The starting design was a 94-residue minibinder modelled against a DUF4440 domain-containing protein from Sphingomonas koreensis. Every structure and outcome described here was computed, and none was measured.

Target sequence: MLAFCLGALAAPASAGETPARAADKAAVEAVLARYKAAIESLDSKKTEGLFAADSQVVENGKREGSFANYLSHHLGPELAEFRSFKFSGYTLDVRVEGSLALANESYSFRVEPKTGEAIERQGVTTSVLKRVGNGWQILSMHSSSRKPRP

Starting design: SEEELRAAFREFVERVGLDASGFDFDDLDPRDIYYALLRNAAEIRRKIAAASPERKRELARLLREVFRESRELEPDDDDLEDALYASILRALER

Here is the predicted structure of the unmutated complex.
């Protein structure tokens, strides 16, 4: 016998992922996309607001302190030495766990320094983000890179 | 050695004309030196542009020593560091 329920019971098949979790995932993805775009534009000012004030950055086995410290002592000066920076083969996986999110990025990048030959590397990044009001900020970022494999 | 690296870097900083009081030479490893060169790259290039050929040759020898000692201590995977050193050395060899 056909049981056809209209109205109150019509949506059990769409219960796999809530709209709120999907929106949170998209918001986290947007923060990381803005950071990626800031790097590619060589404009460190576009990183404003993306990181928590108490953030921690680690790169290639070295603790960089807060993002503000990393920006002033490493990232900013390094971007100023580049003509271009391009990501490729970029993948991003985000898992939202309440007020925190875990992000894993995998990519290659090509740097053209203002002088000298282009450099190609393969990199990975793991980040933890925290909810701040209606948005998200990067709380912890750990990245590393190495020469590409043939 | 770390002692040789730090001594060579101190001499480079002094001879190129940077303010040495801004450095903690006793606590620098190869990455710290890379960051210091990176942060001061524009000033270093300005100082190089004003230097005599004899001064440039001396600075190049010191910077090659810094690079060699850095790679001996940390031989891995530093294409970006290599590029910065090469860029400054090219300016010195002009």
């Amino acid at each position: 016998m056909l049981a056809f329920c209209l109205g109150a019971l019509a949506a059990p098949a769409s219960a796999g992922e809530t709209p709120a979790r999907a929106a949170d995932k998209a918001a986290v993805e947007a923060v990381l996309a803005r950071y990626k775009a800031a790097i590619e534009s060589l404009d460190s000012k576009k990183t404003e607001g993306l990181f928590a004030a108490d953030s921690q950055v680690v790169e290639n086995g070295k603790r960089e302190g807060s993002f503000a410290n990393y920006l002033s002592h490493h990232l900013g000066p390094e971007l100023a030495e580049f003509r271009s920076f391009k990501f490729s083969g970029y993948t991003l996986d985000v898992r939202v766990e309440g007020s925190l999110a875990l992000a894993n990025e995998s990519y290659s990048f090509r740097v053209e320094p203002k002088t000298g030959e282009a450099i190609e590397r393969q990199g990975v990044t793991t980040s933890v983000l925290k909810r701040v009001g209606n948005g998200w900020q990067i709380l912890s970022m750990h990245s590393s890179s190495r020469k590409p494999r043939p | 050695s770390e002692e040789e690296l730090r001594a060579a870097f101190r001499e480079f900083v002094e001879r190129v004309g940077l303010d040495a009081s801004g450095f903690d030479f006793d606590d620098l490893d190869p990455r710290d030196i890379y960051y210091a060169l990176l942060r001061n790259a524009a000033e270093i290039r300005r100082k190089i542009a004003a230097a005599s050929p004899e001064r440039k040759r001396e600075l190049a020898r010191l910077l090659r020593e810094v690079f060699r000692e850095s790679r001996e201590l940390e031989p891995d995977d530093d294409d970006l560091e290599d590029a910065l050193y090469a860029s400054i050395l090219r300016a010195l060899e002009r």

The binder sat on the target mainly through helices 2 and 4. On helix 2, Tyr34, Tyr35, Leu38, Arg39 and Arg45 met a helical stretch of the target from His73 to Glu81, with Tyr35 also reaching the target's Glu64. The binder's Asp29, Arg31 and Asp32 gathered around the target's Lys62. On helix 4, Leu80 lay against the target's Phe82 and Ile119, while Ser87 and Arg90 hydrogen-bonded to its Thr115. The binder's Asp77 and Asp79 both paired with the target's Arg121.

The first design carried D79P and ranked better than the start. Near the beginning of helix 4, Asp79 had rested on the target's Ile119 and formed salt bridges with its Arg121 and Lys147. Proline gave up those bridges and lay against Ile119 and Arg121. Its rigid ring is often well tolerated in the first turn of a helix, and a snug nonpolar contact may have been worth more than exposed charge pairs. This design became the parent sequence.

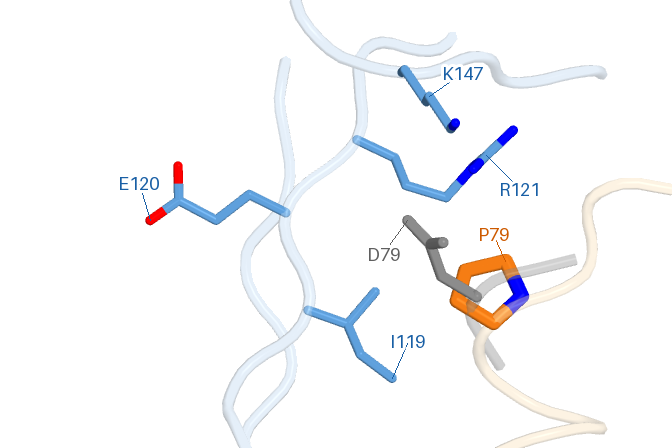
D79P beside the target's Ile119, Arg121 and Lys147, with the old side chain in gray, the new one in orange and target residues in blue. Throughout, dashed lines are the polar contacts of just the one model drawn; the text goes by what most predictions agree on, which may be fewer bonds.

The substitution V16L left the ranking essentially unchanged. Neither valine nor leucine at this helix 1 position made lasting contact with the target, so the extra carbon presumably had little to act on. The parent sequence was retained.

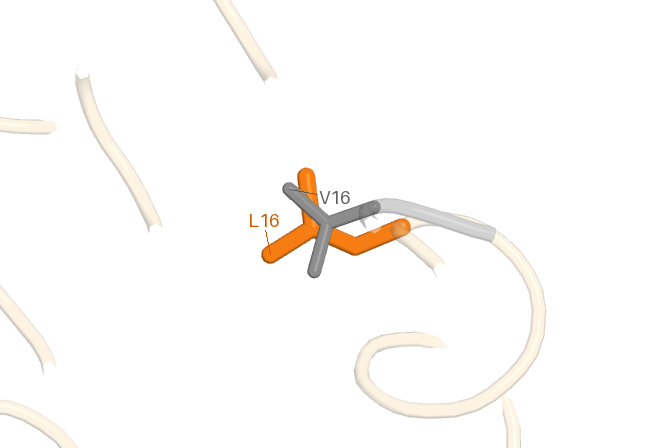
V16L, with no target residue near enough to be drawn.

With L80N, the design was expected to be a much weaker binder. In the parent sequence, Leu80 nestled among the target's Glu78, Phe82, Val111 and Ile119, a largely hydrophobic patch. The asparagine variant could not be placed reliably on the target and was dropped. A polar amide there would probably lose its water without finding good replacement partners.

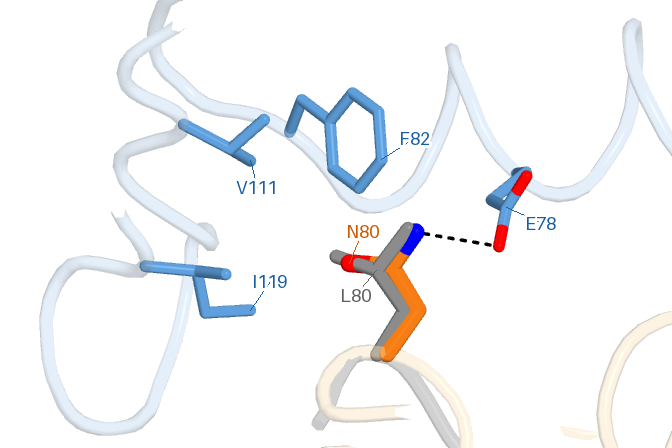
L80N with the target's Glu78, Phe82, Val111 and Ile119.

Y35F, on helix 2, made the modelled interaction much weaker. Tyr35 had hydrogen-bonded to the target's Glu64 and His74 and leaned on His73 and His74. Phenylalanine, which lacks only the hydroxyl, touched His74 but made neither bond, and the binder's Leu84 also parted from the target's Glu81. New salt bridges, from binder Arg31 to target Glu64 and from binder Asp77 to target Lys147, did not compensate. The hydroxyl therefore appeared central to this part of the interface, and tyrosine stayed.

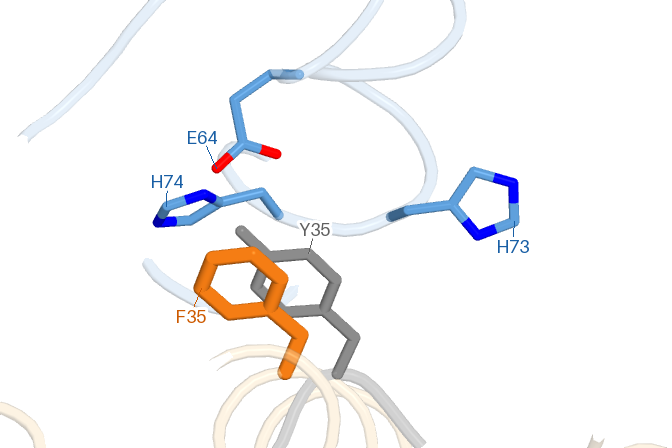
Y35F with the target's Glu64, His73 and His74.

A design with R39K ranked about level with the parent sequence. Arg39, on helix 2, only grazed the target's Ser72, His73 and Pro77, and lysine similarly brushed Ser72 and Pro77. Exchanging one long, positive side chain for another at so loose a contact apparently mattered little, and the substitution was not adopted.

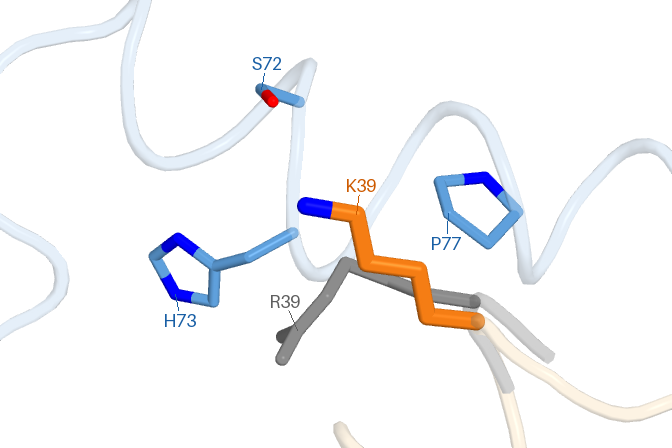
R39K with the target's Ser72, His73 and Pro77.

The combination R39K+R45W ranked far worse. Arg45, on helix 2, had formed a salt bridge with the target's Glu81. Tryptophan instead lay against the target's Thr115 and Gly116 in a shifted pose, where Lys39 just reached the target's Glu81. The binder's Tyr35 lost its bond to Glu64, its Leu38 left Pro77, and its Asp77 left Arg121. Binder Arg31 gained a bridge to Glu64 but came near the like charge of Lys62. Because R39K alone had been neutral, R45W was the likely cause, and the pair was discarded.

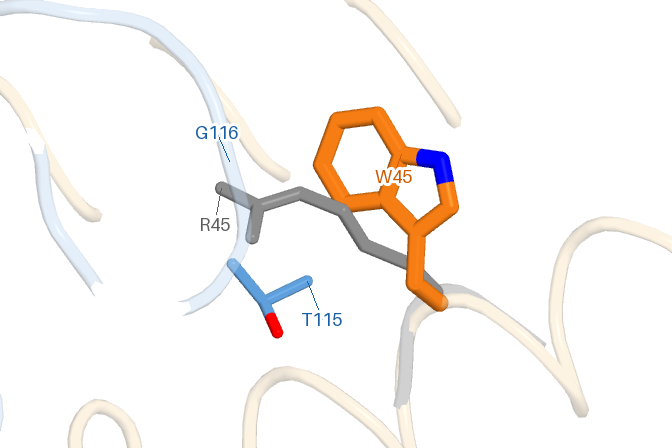
R45W with the target's Thr115 and Gly116, the old binder superimposed on the new pose.

R31F+R90L gave a weaker modelled interaction. On helix 2, Arg31 had lain along the target's Lys62 and hydrogen-bonded to the backbone of its Arg63, whereas phenylalanine kept only the Lys62 contact. On helix 4, Arg90 had skimmed the target's Thr115 and Gly116, and leucine skimmed only Thr115. The bond from the binder's Ser87 to Thr115 also disappeared. Lost polar contacts may explain the decline, but it could not be assigned to either substitution, and neither was kept.

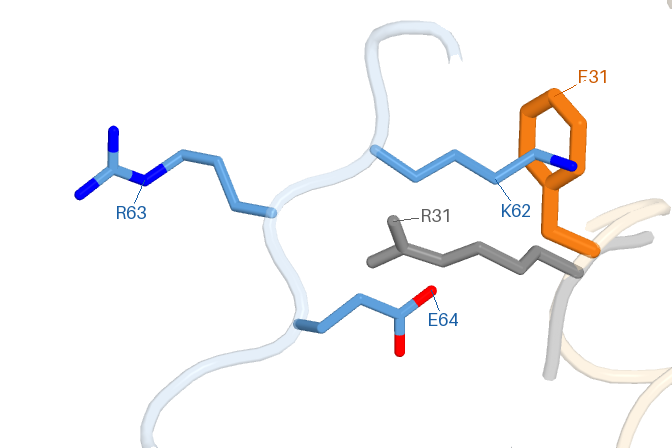
R31F with the target's Lys62, Arg63 and Glu64.

The single substitution R45Q ranked far worse than the parent sequence. Glutamine is polar but shorter than arginine and uncharged, so it could not reproduce the salt bridge to the target's Glu81, and no trustworthy pose emerged. Together with the tryptophan result, this suggested that the charge pair helped hold helix 2 in place. Arg45 remained.

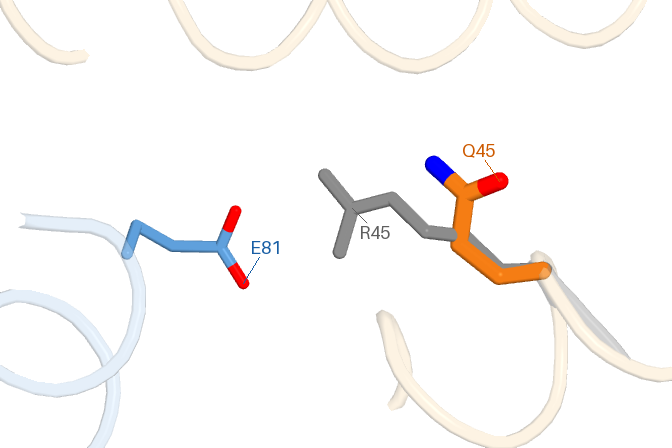
R45Q with the target's Glu81, the variant superimposed on the parent's pose.

D77N+L84N was expected to bind much more weakly. Asp77, in the loop before helix 4, had paired with the target's Arg121, and Leu84, on that helix, had rested against the target's Glu81. Neither asparagine held a contact. The binder shifted, bringing its Leu38 against the target's Glu81, while its Tyr35 lost both hydrogen bonds and its Leu80 left Val111. Removing a charge and a hydrophobic side chain together seemed to unseat the binder, although their shares were unknown. Both substitutions were rejected.

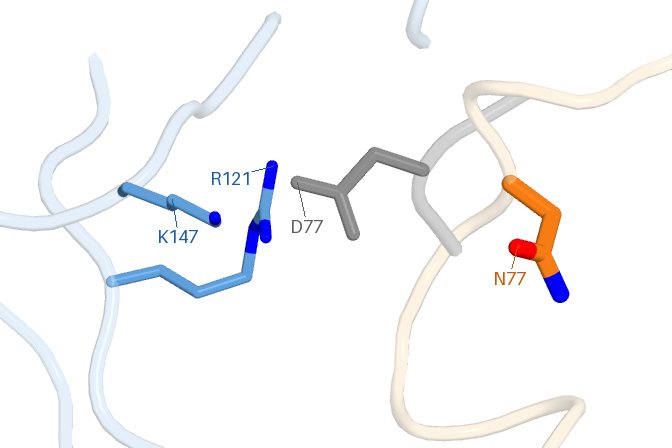
D77N with the target's Arg121 and Lys147.

With L80F+L92A, the modelled interaction became stronger. Like leucine, Phe80 contacted the target's Phe82, Val111 and Ile119, and it reached Phe109 as well, though Glu78 dropped out of its contacts in this model. Position 92, farther along helix 4, stayed clear of the target as either residue. The binder's Leu38 gained contact with His74, while its Asp77 and Leu84 lost their partners. A larger ring filling the hydrophobic patch was a plausible explanation, consistent with the asparagine result, but L80F was not tested alone. Both substitutions entered the parent sequence.

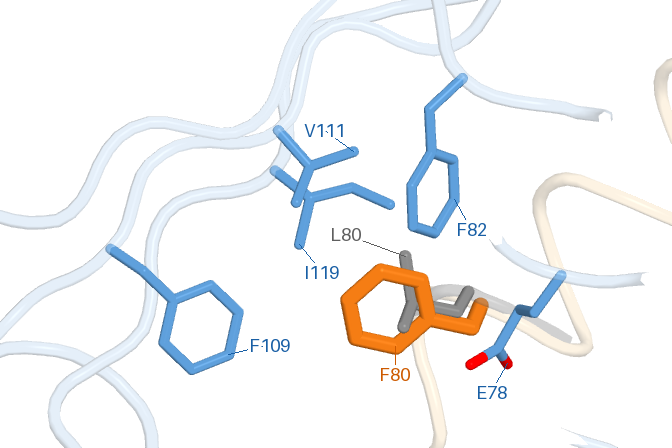
L80F with the target's Glu78, Phe82, Phe109, Val111 and Ile119.

L38H ranked far worse than this new parent. Leu38, on helix 2, had fitted against His74, Pro77 and Glu78 on the target's helical stretch, and with histidine no dependable complex was predicted. A flat, polar ring probably suited that surface less well than a branched aliphatic side chain, so leucine was retained.

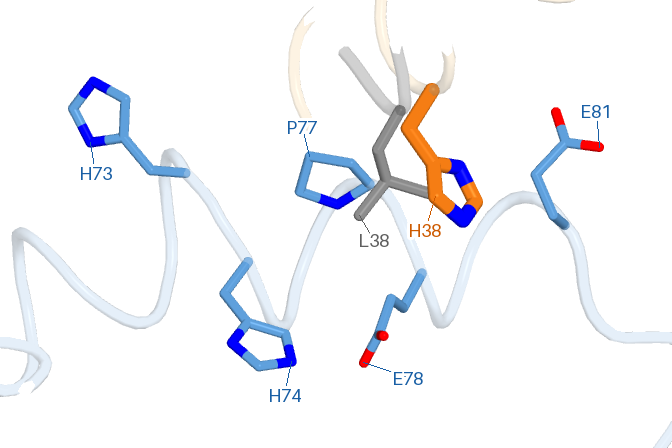
L38H with the target's His73, His74, Pro77, Glu78 and Glu81.

For R31Y+R39L, the prediction was a much weaker binder. Tyr31 preserved the contact that arginine made with the target's Lys62. In the current parent, Arg39 hydrogen-bonded to the target's His73 and lay against His73 and Pro77, whereas leucine only brushed Ser72 and Pro77. The binder's Leu38 lost His74, and its Ser87 and Arg90 both lost their bonds to Thr115, although Ser87 still touched it. The disturbance thus spanned both helices and could not be traced to one substitution. The parent sequence stood.

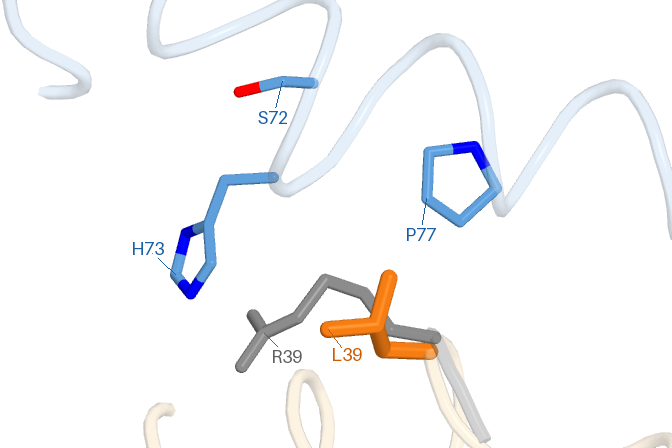
R39L with the target's Ser72, His73 and Pro77.

The pair R31N+R45A also ranked far worse and was set aside. Arg31 had lain against the target's Lys62 and Arg45 had bridged to its Glu81, but the variant had no credible placement. Since R45Q alone had behaved similarly on an earlier parent, losing the salt bridge could have been sufficient, leaving the effect of Asn31 unresolved.

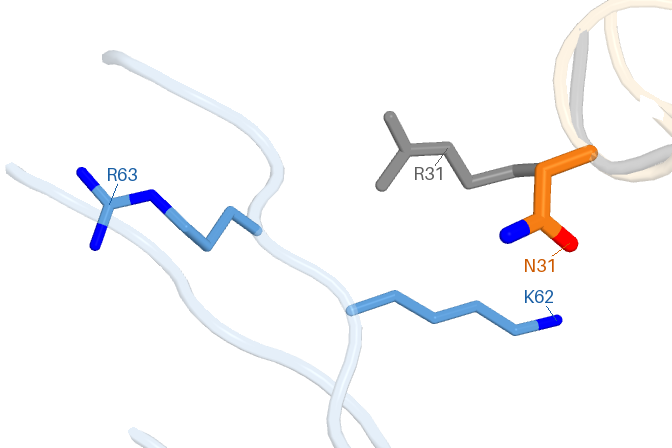
R31N with the target's Lys62 and Arg63, the variant superimposed on the parent's pose.

R39T+A83S strengthened the modelled interaction. Threonine gave up arginine's hydrogen bond to the target's His73 but stayed against His73 and Pro77. On helix 4, Ala83 had lightly touched the target's Ile119, and serine added glancing contacts with Pro113 and Thr115. Position 39 evidently did not require a positive charge, and compact threonine may have fitted more neatly than leucine had. These small contact changes did not reveal which substitution was responsible, and both were carried forward.

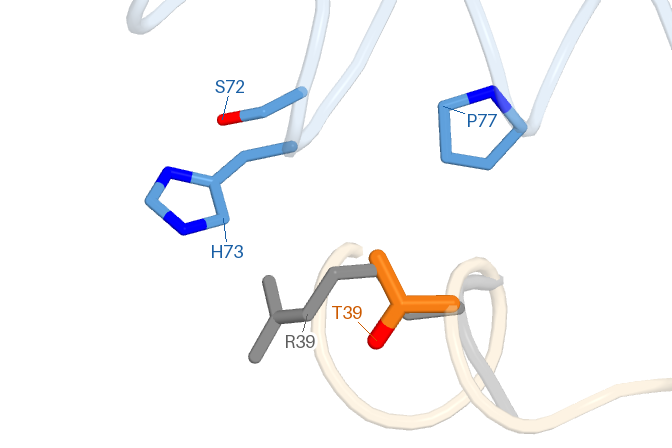
R39T with the target's Ser72, His73 and Pro77.

E81R, on the binder's helix 4, ranked better and was kept. Neither glutamate nor arginine there made sustained contact with the target, but a salt bridge appeared between the binder's Glu74 and the target's Lys62. The charge reversal may have influenced the loop carrying Glu74, though the contacts did not establish how.

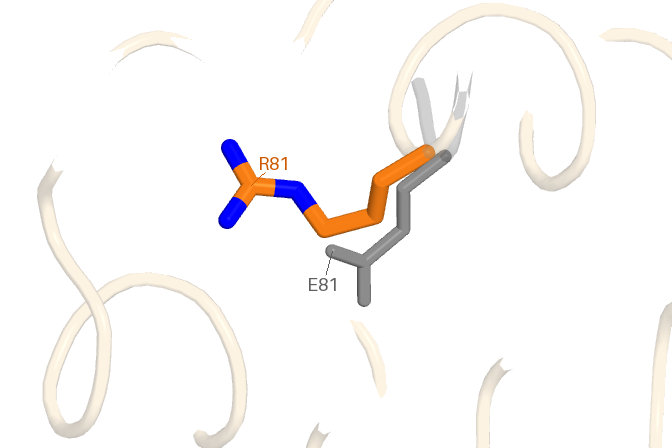
E81R, with no target residue close enough to be shown.

That design was the best overall, combining R39T+D79P+L80F+E81R+A83S+L92A. It ranked far better than the start and had a confidently predicted interface, in which the binder's Asp77 again paired with the target's Arg121.

Final design: SEEELRAAFREFVERVGLDASGFDFDDLDPRDIYYALLTNAAEIRRKIAAASPERKRELARLLREVFRESRELEPDDDPFRDSLYASILRAAER

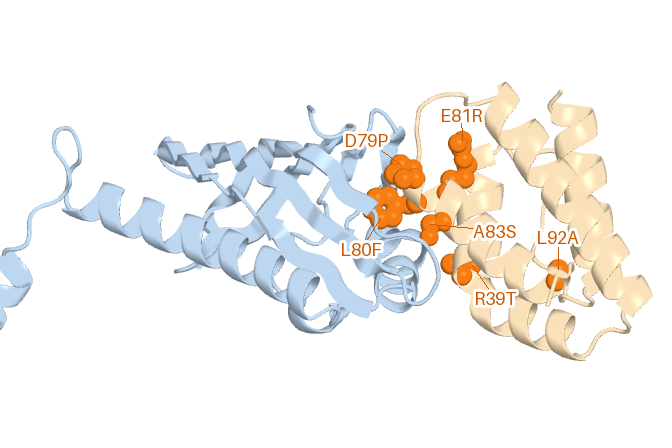
The whole final complex, with the target in pale blue, the binder in pale orange and side chains that differ from the start as orange spheres.

For this target, the predictions favored three features on binder helix 2: a tyrosine at position 35 bonding to the target's Glu64 and His74, a leucine at 38 against its helical stretch, and an arginine at 45 pairing with its Glu81. On helix 4, they favored a large hydrophobic residue at 80, facing the target's Phe82, Phe109, Val111 and Ile119, and a proline at 79 against Ile119 and Arg121. Arginine at binder position 81 helped without a direct contact, and position 39 accepted arginine, lysine or threonine. The binder's Arg31, Asp77, Leu84 and Arg90 seemed worth keeping, although they were changed only in pairs, and its Tyr34 and Ser87 supplied hydrogen bonds but were never varied. The predictions argued most clearly against removing the hydroxyl at binder position 35, neutralizing the charge at 45, or placing polar side chains at 38 and 80.